# Editing a minibinder against biotin carboxyl carrier protein

The target was the biotin carboxyl carrier protein of acetyl-CoA carboxylase from Lactobacillaceae.

Target sequence: MELKDIQNLMDQFEDSNVRELKIDDDNFHLYLSKNKKNNAVSVNKENTNPSTETTPAKTVSEKQTPPTENDAAIKAPIVGVVYLQAKPNQPPYVKVGDHIKAGDTVCVIEAMKMMTEVKSKIAGTVTAINVDNEDLVEVDQPLISVKED

Starting binder: GFEMIRQIFIMFYQIAIRMAERYIEMAEENGMTELANTFRRLRRLAQRELRELQNATGLSDEEAARYYAEKRPRFRFLNFIFKELIKVFRRNQ

Backbone model:
Amino acid sequence: MELKDIQNLMDQFEDSNVRELKIDDDNFHLYLSKNKKNNAVSVNKENTNPSTETTPAKTVSEKQTPPTENDAAIKAPIVGVVYLQAKPNQPPYVKVGDHIKAGDTVCVIEAMKMMTEVKSKIAGTVTAINVDNEDLVEVDQPLISVKED
Amino acid sequence: GFEMIRQIFIMFYQIAIRMAERYIEMAEENGMTELANTFRRLRRLAQRELRELQNATGLSDEEAARYYAEKRPRFRFLNFIFKELIKVFRRNQ
């Protein structure tokens, strides 16, 4: 984004009269409402069906769209802020399509003034990255989907 | 619980403030005054969020759940803005 665009978003964020702020960028989607509860961000999209409205259908399908097929997941060991790269200016530890081995660092979670590396316990190929950089994650939240070797 | 979530938000904003201070200094050293001022705005927003989190005590479980549901998108917004400002700094360096 250009600096002016960033400043405009900050102005909207600080403006007490703005009731909603929506950002829809390549890899970042945010909805902010002053008088509406924040929807817990979960994949309510039934795959490929972007008919998402303000009210999700109650057709739970009883399966939260898990990672693809036989994919295993690398899960958050602690609550914290996830970082997909070692430093702000560096490429991510992993990307979709990378092969990883047991013991490879795939991200870092910062909690309680400490940085904790998340290491894969499995070997395989990354099929999905289920979190955005700097997301707050919970214990056992799936971070990265891997097709196990 | 919610106290751990609160401490994590506090830690994030403390880190964001320290990083913003570094980028303010670097932007000024490179003559990027408008960018430095924008990082100062971001620092002030993070400082405000930090103070609110430090004062958010004594909440019932229901109150805390609602409070942190409202805080999460603000947190994600400030994270996004921080990343975009760093990209601007890198492009103009």
């Amino acid at each position: 984004m250009e600096l002016k665009d960033i400043q405009n978003l900050m102005d909207q964020f600080e403006d007490s009269n703005v009731r909603e702020l929506k950002i829809d960028d390549d890899n970042f989607h945010l909805y902010l409402s002053k008088n509406k509860k924040n929807n817990a961000v979960s994949v309510n999209k039934e795959n490929t069906n972007p008919s998402t409205e303000t009210t999700p259908a109650k057709t739970v399908s009883e399966k939260q769209t898990p990672p693809t097929e036989n994919d295993a997941a690398i899960k958050a060991p602690i609550v914290g802020v996830v970082y997909l790269q070692a430093k702000p200016n560096q490429p991510p530890y992993v990307k979709v399509g990378d092969h990883i081995k047991a013991g490879d660092t795939v991200c870092v979670i910062e909690a309680m003034k400490m940085m904790t590396e998340v290491k894969s316990k499995i070997a395989g190929t990354v099929t999905a990255i289920n979190v955005d950089n700097e997301d707050l994650v919970e214990v056992d939240q799936p971070l990265i989907s891997v097709k196990e070797d | 619980g919610f106290e751990m979530i609160r401490q994590i938000f506090i830690m994030f904003y403390q880190i964001a403030i320290r990083m913003a201070e570094r980028y303010i200094e670097m932007a000024e050293e490179n003559g990027m005054t408008e960018l430095a001022n924008t990082f100062r705005r971001l620092r002030r927003l993070a400082q405000r969020e930090l103070r609110e989190l430090q004062n958010a005590t004594g909440l019932s479980d229901e109150e805390a759940a609602r409070y942190y549901a409202e805080k999460r998108p603000r947190f994600r917004f400030l994270n996004f803005i921080f990343k975009e400002l760093i990209k601007v700094f890198r492009r103009n360096q």

Every structure and binding outcome here was predicted by computer modelling, and none was measured.

## Round 1: E34F and R91N

The binder's Glu34, in helix 2, lay against target Leu3 and hydrogen-bonded to Gln7. Its Arg91, in helix 3, hydrogen-bonded to the backbone of target Met1. With E34F and R91N under evaluation, the result was a looser predicted binder than the start.

The variant could not be placed reliably on the target, so its contacts were unknown. Either the bulky ring or the shorter reach of asparagine may have been responsible. The starting design remained the current lead.

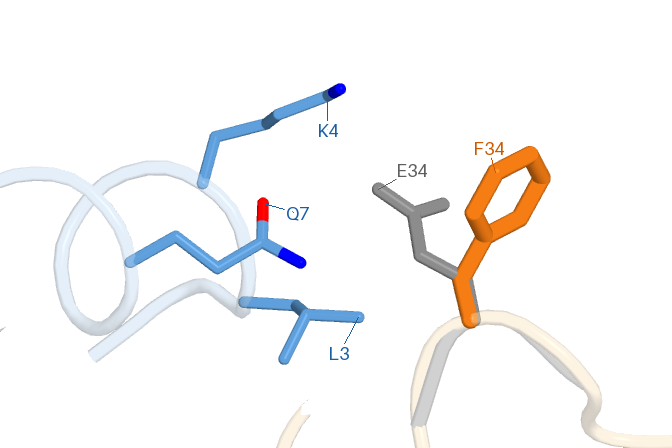
E34F overlaid on the earlier pose, with the old side chain in gray, the new one in orange, and target Leu3, Lys4 and Gln7 in blue. Here and below, any dashes link polar atoms that lie close in one sampled model; the discussion ignores those that don't recur across predictions.

## Round 2: I8F

Ile8, in the binder's first helix, only grazed target Val79. Edited by I8F, the binder was predicted to hold the target about as strongly as before.

Phe8 also just brushed Val79, suggesting that the extra bulk buried little more surface. A salt bridge appeared between binder Arg72 and target Glu138 without evident benefit, and the edit was dropped.

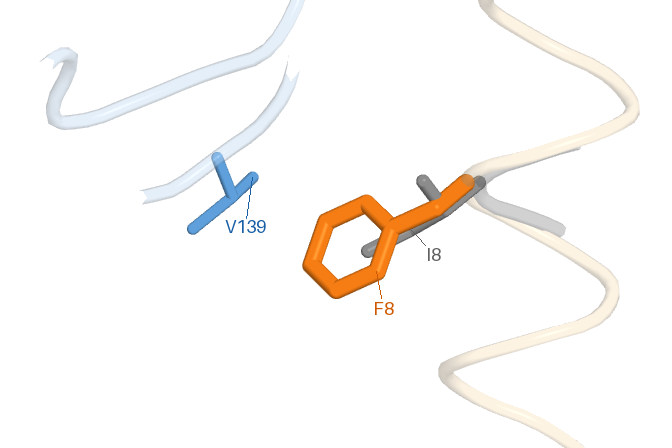
I8F near target Val139, with the old binder overlaid on the new pose.

## Round 3: Q14G

The binder's Gln14, also in helix 1, had no consistent partner on the target. The modelled grip of the Q14G variant neither tightened nor loosened.

No dependable structure of the complex emerged to explain this. Glycine usually destabilizes helices, but no clear penalty showed here. The current lead stood.

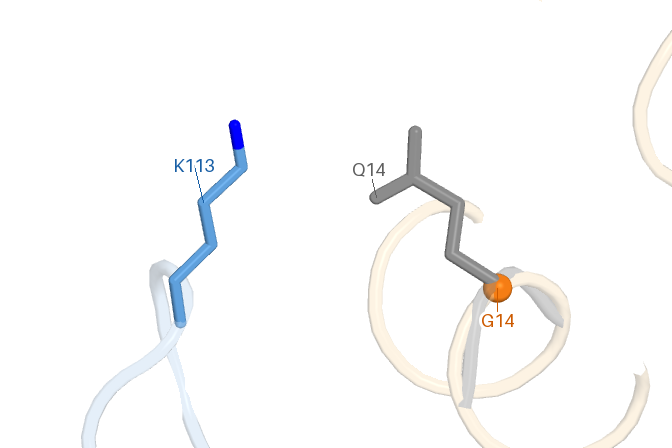
Q14G overlaid on the earlier pose, near target Lys113.

## Round 4: L42D

Leu42, in binder helix 2, made only glancing contact with target Met10. Once L42D was in the sequence, predicted affinity was lower.

The binding geometry was too uncertain to read. Plausibly, a charge was unwelcome beside the oily methionine, or aspartate unsettled the binder's helix. Leu42 stayed.

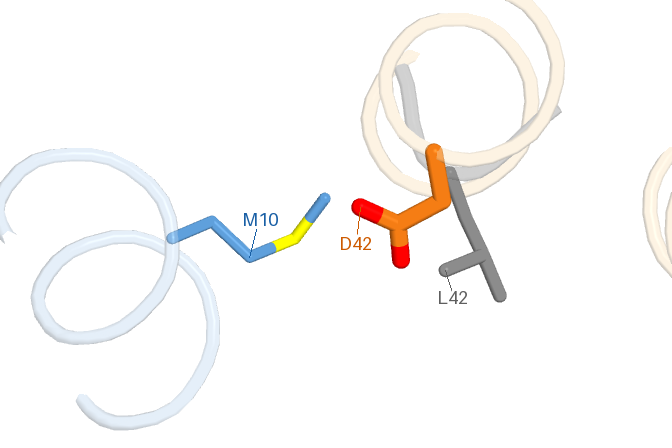
L42D overlaid on the earlier pose, beside target Met10.

## Round 5: E34M and R41D

Both edits fell in binder helix 2. Glu34 touched the target's Leu3 and Gln7, while Arg41 rested on the target's Met10 and formed salt bridges with its Asp11 and Glu14. With E34M and R41D on the binder, computed binding was down against the current lead.

Again the model settled on no trustworthy arrangement. Repulsion is a reasonable guess, since Asp41 would face acidic target residues, but the pair did not isolate that effect. Neither edit was kept.

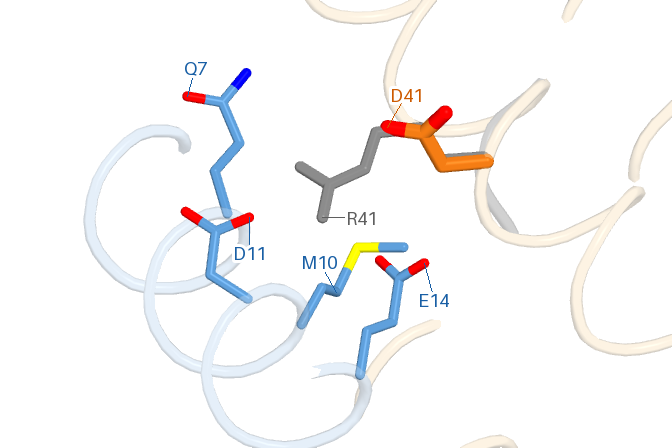
R41D overlaid on the earlier pose, with target Gln7, Met10, Asp11 and Glu14.

## Round 6: I8Q and A16M

In binder helix 1, Ile8 skimmed target Val79, and Ala16 made no lasting contact. When I8Q and A16M were introduced, the predicted complex was tighter.

Gln8 settled against target Val79 and Val139, and Met16 reached target Leu136, as did binder Ile15. The binder's Arg72 and Lys83 gained salt bridges to target Glu138 and Asp135, respectively. Long, flexible side chains may have fitted this hydrophobic patch better, though neither edit could be credited alone. The double variant became the current lead.

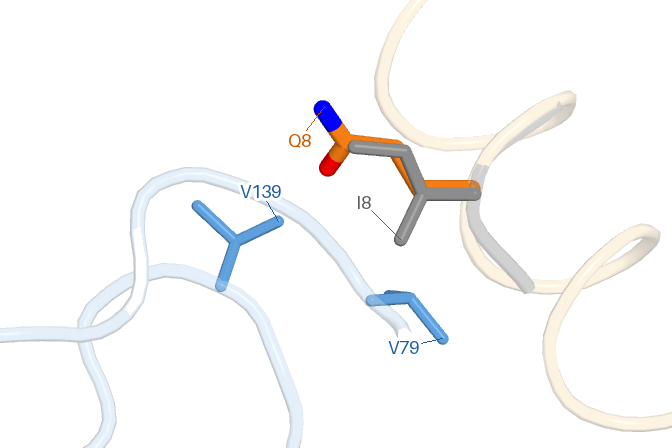
I8Q with target Val79 and Val139, the old binder overlaid on the new pose.

## Round 7: F82L

Phe82, in binder helix 3, had no stable contact with the target. The edit on trial was F82L, and it gave a tighter predicted binder than the current lead.

Leu82 did not engage the target either, so contacts did not explain the gain. Perhaps leucine let the binder's own helices fit together better. F82L was carried forward.

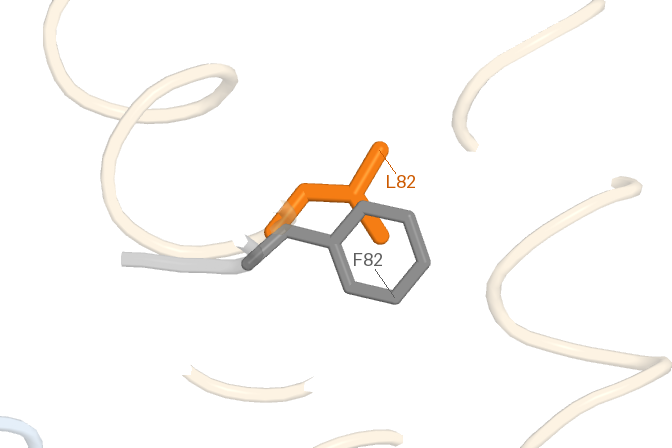
F82L, with no target residue near enough to draw.

## Round 8: E34R

Binder Glu34 still leaned on target Leu3 and hydrogen-bonded to Gln7. With its charge reversed by E34R, the design was expected to bind about as strongly.

Arg34 only brushed those residues. Binder Leu35 also lost touch with target Leu3, and binder Met19 with target Val81. These contacts apparently mattered little, which suggested that losing Glu34's hydrogen bond did not by itself explain rounds 1 and 5. The edit was set aside.

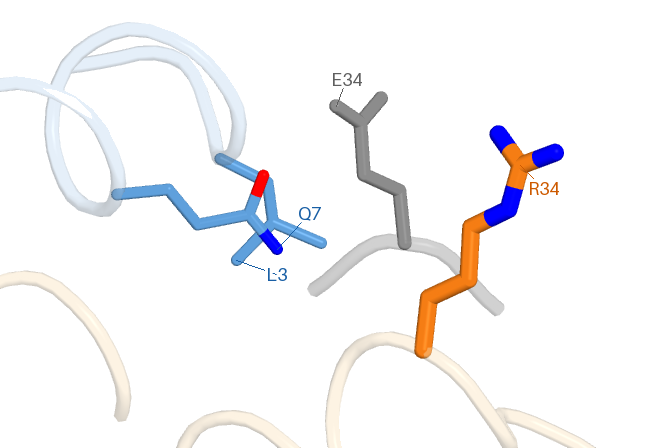
E34R beside target Leu3 and Gln7.

## Round 9: R41Y and F77L

Binder Arg41 lay on target Met10 and paired with Asp11 and Glu14. Binder Phe77, in helix 3, nestled among the target's Leu9, Phe13, Leu21, Ile23 and Leu30. The predicted grip of the variant carrying R41Y and F77L was neither firmer nor looser.

Tyr41 packed against target Met10 and Glu14 and hydrogen-bonded to Asp11, Glu14 and the Met10 backbone. The smaller Leu77 no longer reached target Leu21 or Ile23. Binder Thr38 and Leu45 picked up target Met10, and binder Glu49 met target Phe13, while binder Leu35 and Ile81 let go of target Leu3 and Ile6, respectively. Gains may have offset losses, or both edits may have been neutral. Neither was adopted.

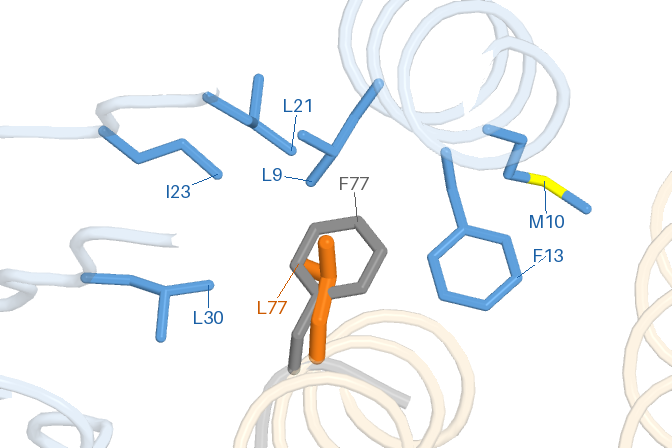
F77L among target Leu9, Met10, Phe13, Leu21, Ile23 and Leu30.

## Round 10: L35E

Leu35, in binder helix 2, sat against target Leu3. With L35E in place, computed affinity was essentially unchanged.

Glu35 still touched Leu3, probably through the nonpolar stem of its side chain. Binder Met11 slipped off target Val79, and binder Tyr23 and Glu34 lost their respective hydrogen bonds to target Glu134 and Gln7, at no apparent cost. The current lead was retained.

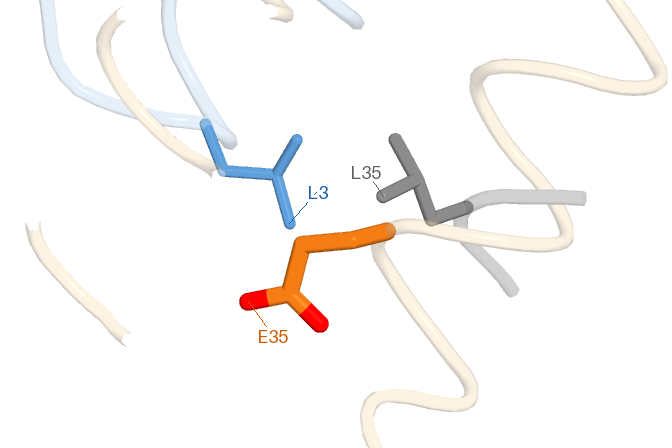
L35E next to target Leu3.

## Round 11: F75M

Phe75, in binder helix 3, pressed against target Leu136 and Glu138. F75M on the binder sent predicted binding far above that of the current lead.

Met75 kept only the Glu138 contact. Binder Gln14 gained a contact with target Met112, and binder Tyr23 lost its hydrogen bond to target Glu134. These shifts hardly accounted for so large a gain. One possibility is that flexible methionine relieved crowding by the rigid ring. This variant became the current lead.

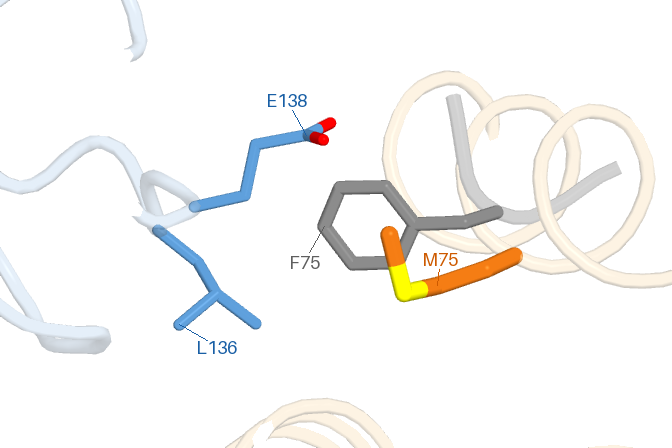
F75M with target Leu136 and Glu138.

## Round 12: R74K

The neighbouring binder residue, Arg74, rested on target Phe13. When R74K was introduced, the modelled complex was about as tight as before.

Lys74 lay on the same ring, so either long, positive side chain seemed adequate. Arg74 stayed.

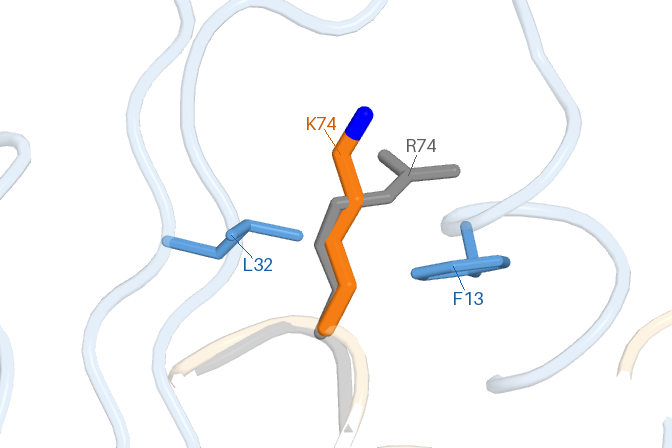
R74K near target Phe13 and Leu32.

## Round 13: R48D and R66E

Arg48, in binder helix 2, formed a salt bridge with target Glu14, whereas Arg66, in helix 3, had no regular target partner. R48D and R66E were evaluated together, and the resulting binder was predicted to be about as tight as the current lead.

Neither new residue held a contact with the target. The lost salt bridge was seemingly dispensable, perhaps because binder Arg41 also served Glu14. Both edits were left behind.

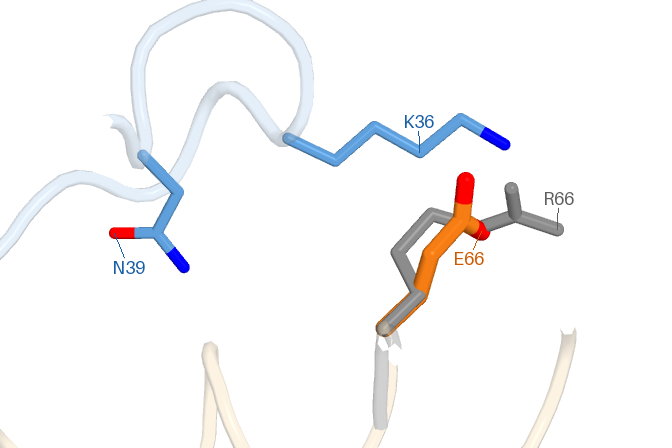
R66E with target Lys36 and Asn39.

## Round 14: M11V and E84W

Binder Met11, in helix 1, touched target Val79 and Met112. Binder Glu84, in helix 3, lay against target Met1 and Ile6 and hydrogen-bonded to the Met1 backbone. Edited by M11V and E84W, the binder was expected to hold on about as strongly.

Val11 kept only Val79, and Trp84 kept the packing without the hydrogen bond. Binder Gln14 left target Met112, while binder Lys87 and Arg91 gained salt bridges to target Asp132 and Glu2, respectively. The changes may have cancelled out, and the current lead stood.

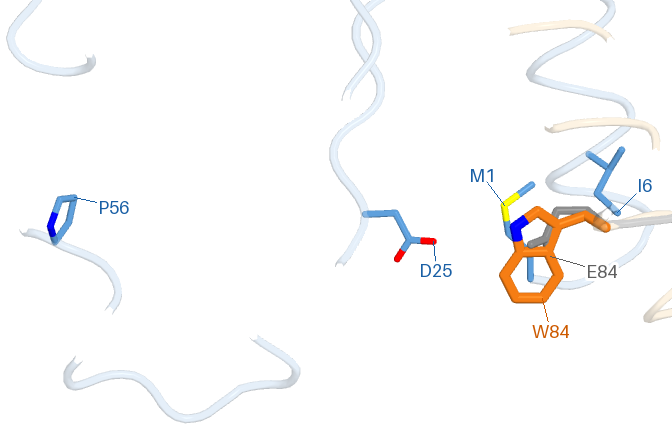
E84W with target Met1, Ile6, Asp25 and Pro56.

## Round 15: P73E

Pro73, in binder helix 3, touched target Leu32 and Ala40. The computed grip of the P73E variant neither tightened nor slackened.

Glu73 retained Leu32 but not Ala40, and binder Gln8 lost contact with target Val79. The proline ring appeared inessential, but glutamate offered no advantage and was not kept.

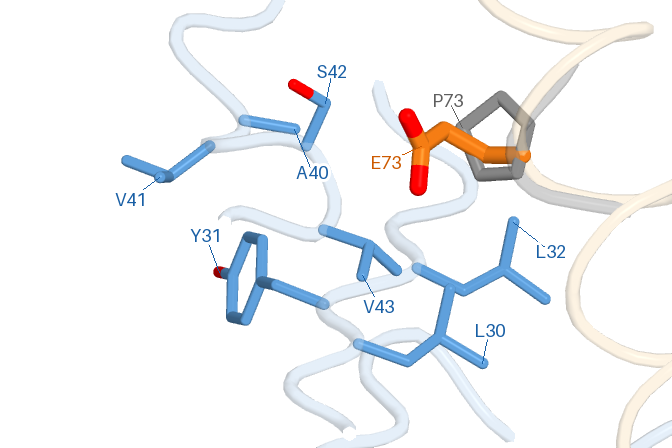
P73E among target residues including Leu30, Tyr31, Leu32 and Ala40.

## What this target wants from a binder

The best design combined I8Q, A16M, F75M and F82L, and was predicted to bind far better than the start.

Final sequence: GFEMIRQQFIMFYQIMIRMAERYIEMAEENGMTELANTFRRLRRLAQRELRELQNATGLSDEEAARYYAEKRPRMRFLNFILKELIKVFRRNQ

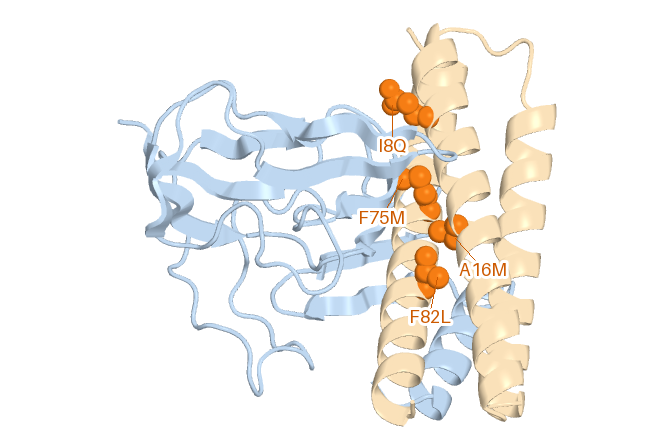
The final complex, with the target in pale blue, the binder in pale orange and the side chains changed from the start as orange spheres.

The predictions favored covering two target surfaces. Near the target's N-terminus, the binder's hydrophobic Leu45, Phe77, Leu78, Phe80, Ile81 and Leu85 covered a patch around target Ile6, Leu9, Met10, Phe13 and Phe28. Beside it, target Asp11 and Glu14 appeared to suit a hydrogen-bond donor at binder position 41: arginine, or tyrosine when accompanied by F77L.

On the second surface, around target Val79, Met112 and Leu136, binder Met11, Phe12 and Ile15 supplied nonpolar packing, while Arg72, Arg76 and Arg90 paired with nearby target glutamates. Here the predictions favored Gln8 together with Met16 and, most strongly, methionine over phenylalanine at 75. Away from the interface, they preferred leucine to phenylalanine at 82.

They disfavored aspartate at binder position 42, E34M paired with R41D, and E34F paired with R91N. Charge changes at 34, 35, 48, 66 and 73 made little predicted difference, so a modelled contact alone was a poor guide to which residues mattered.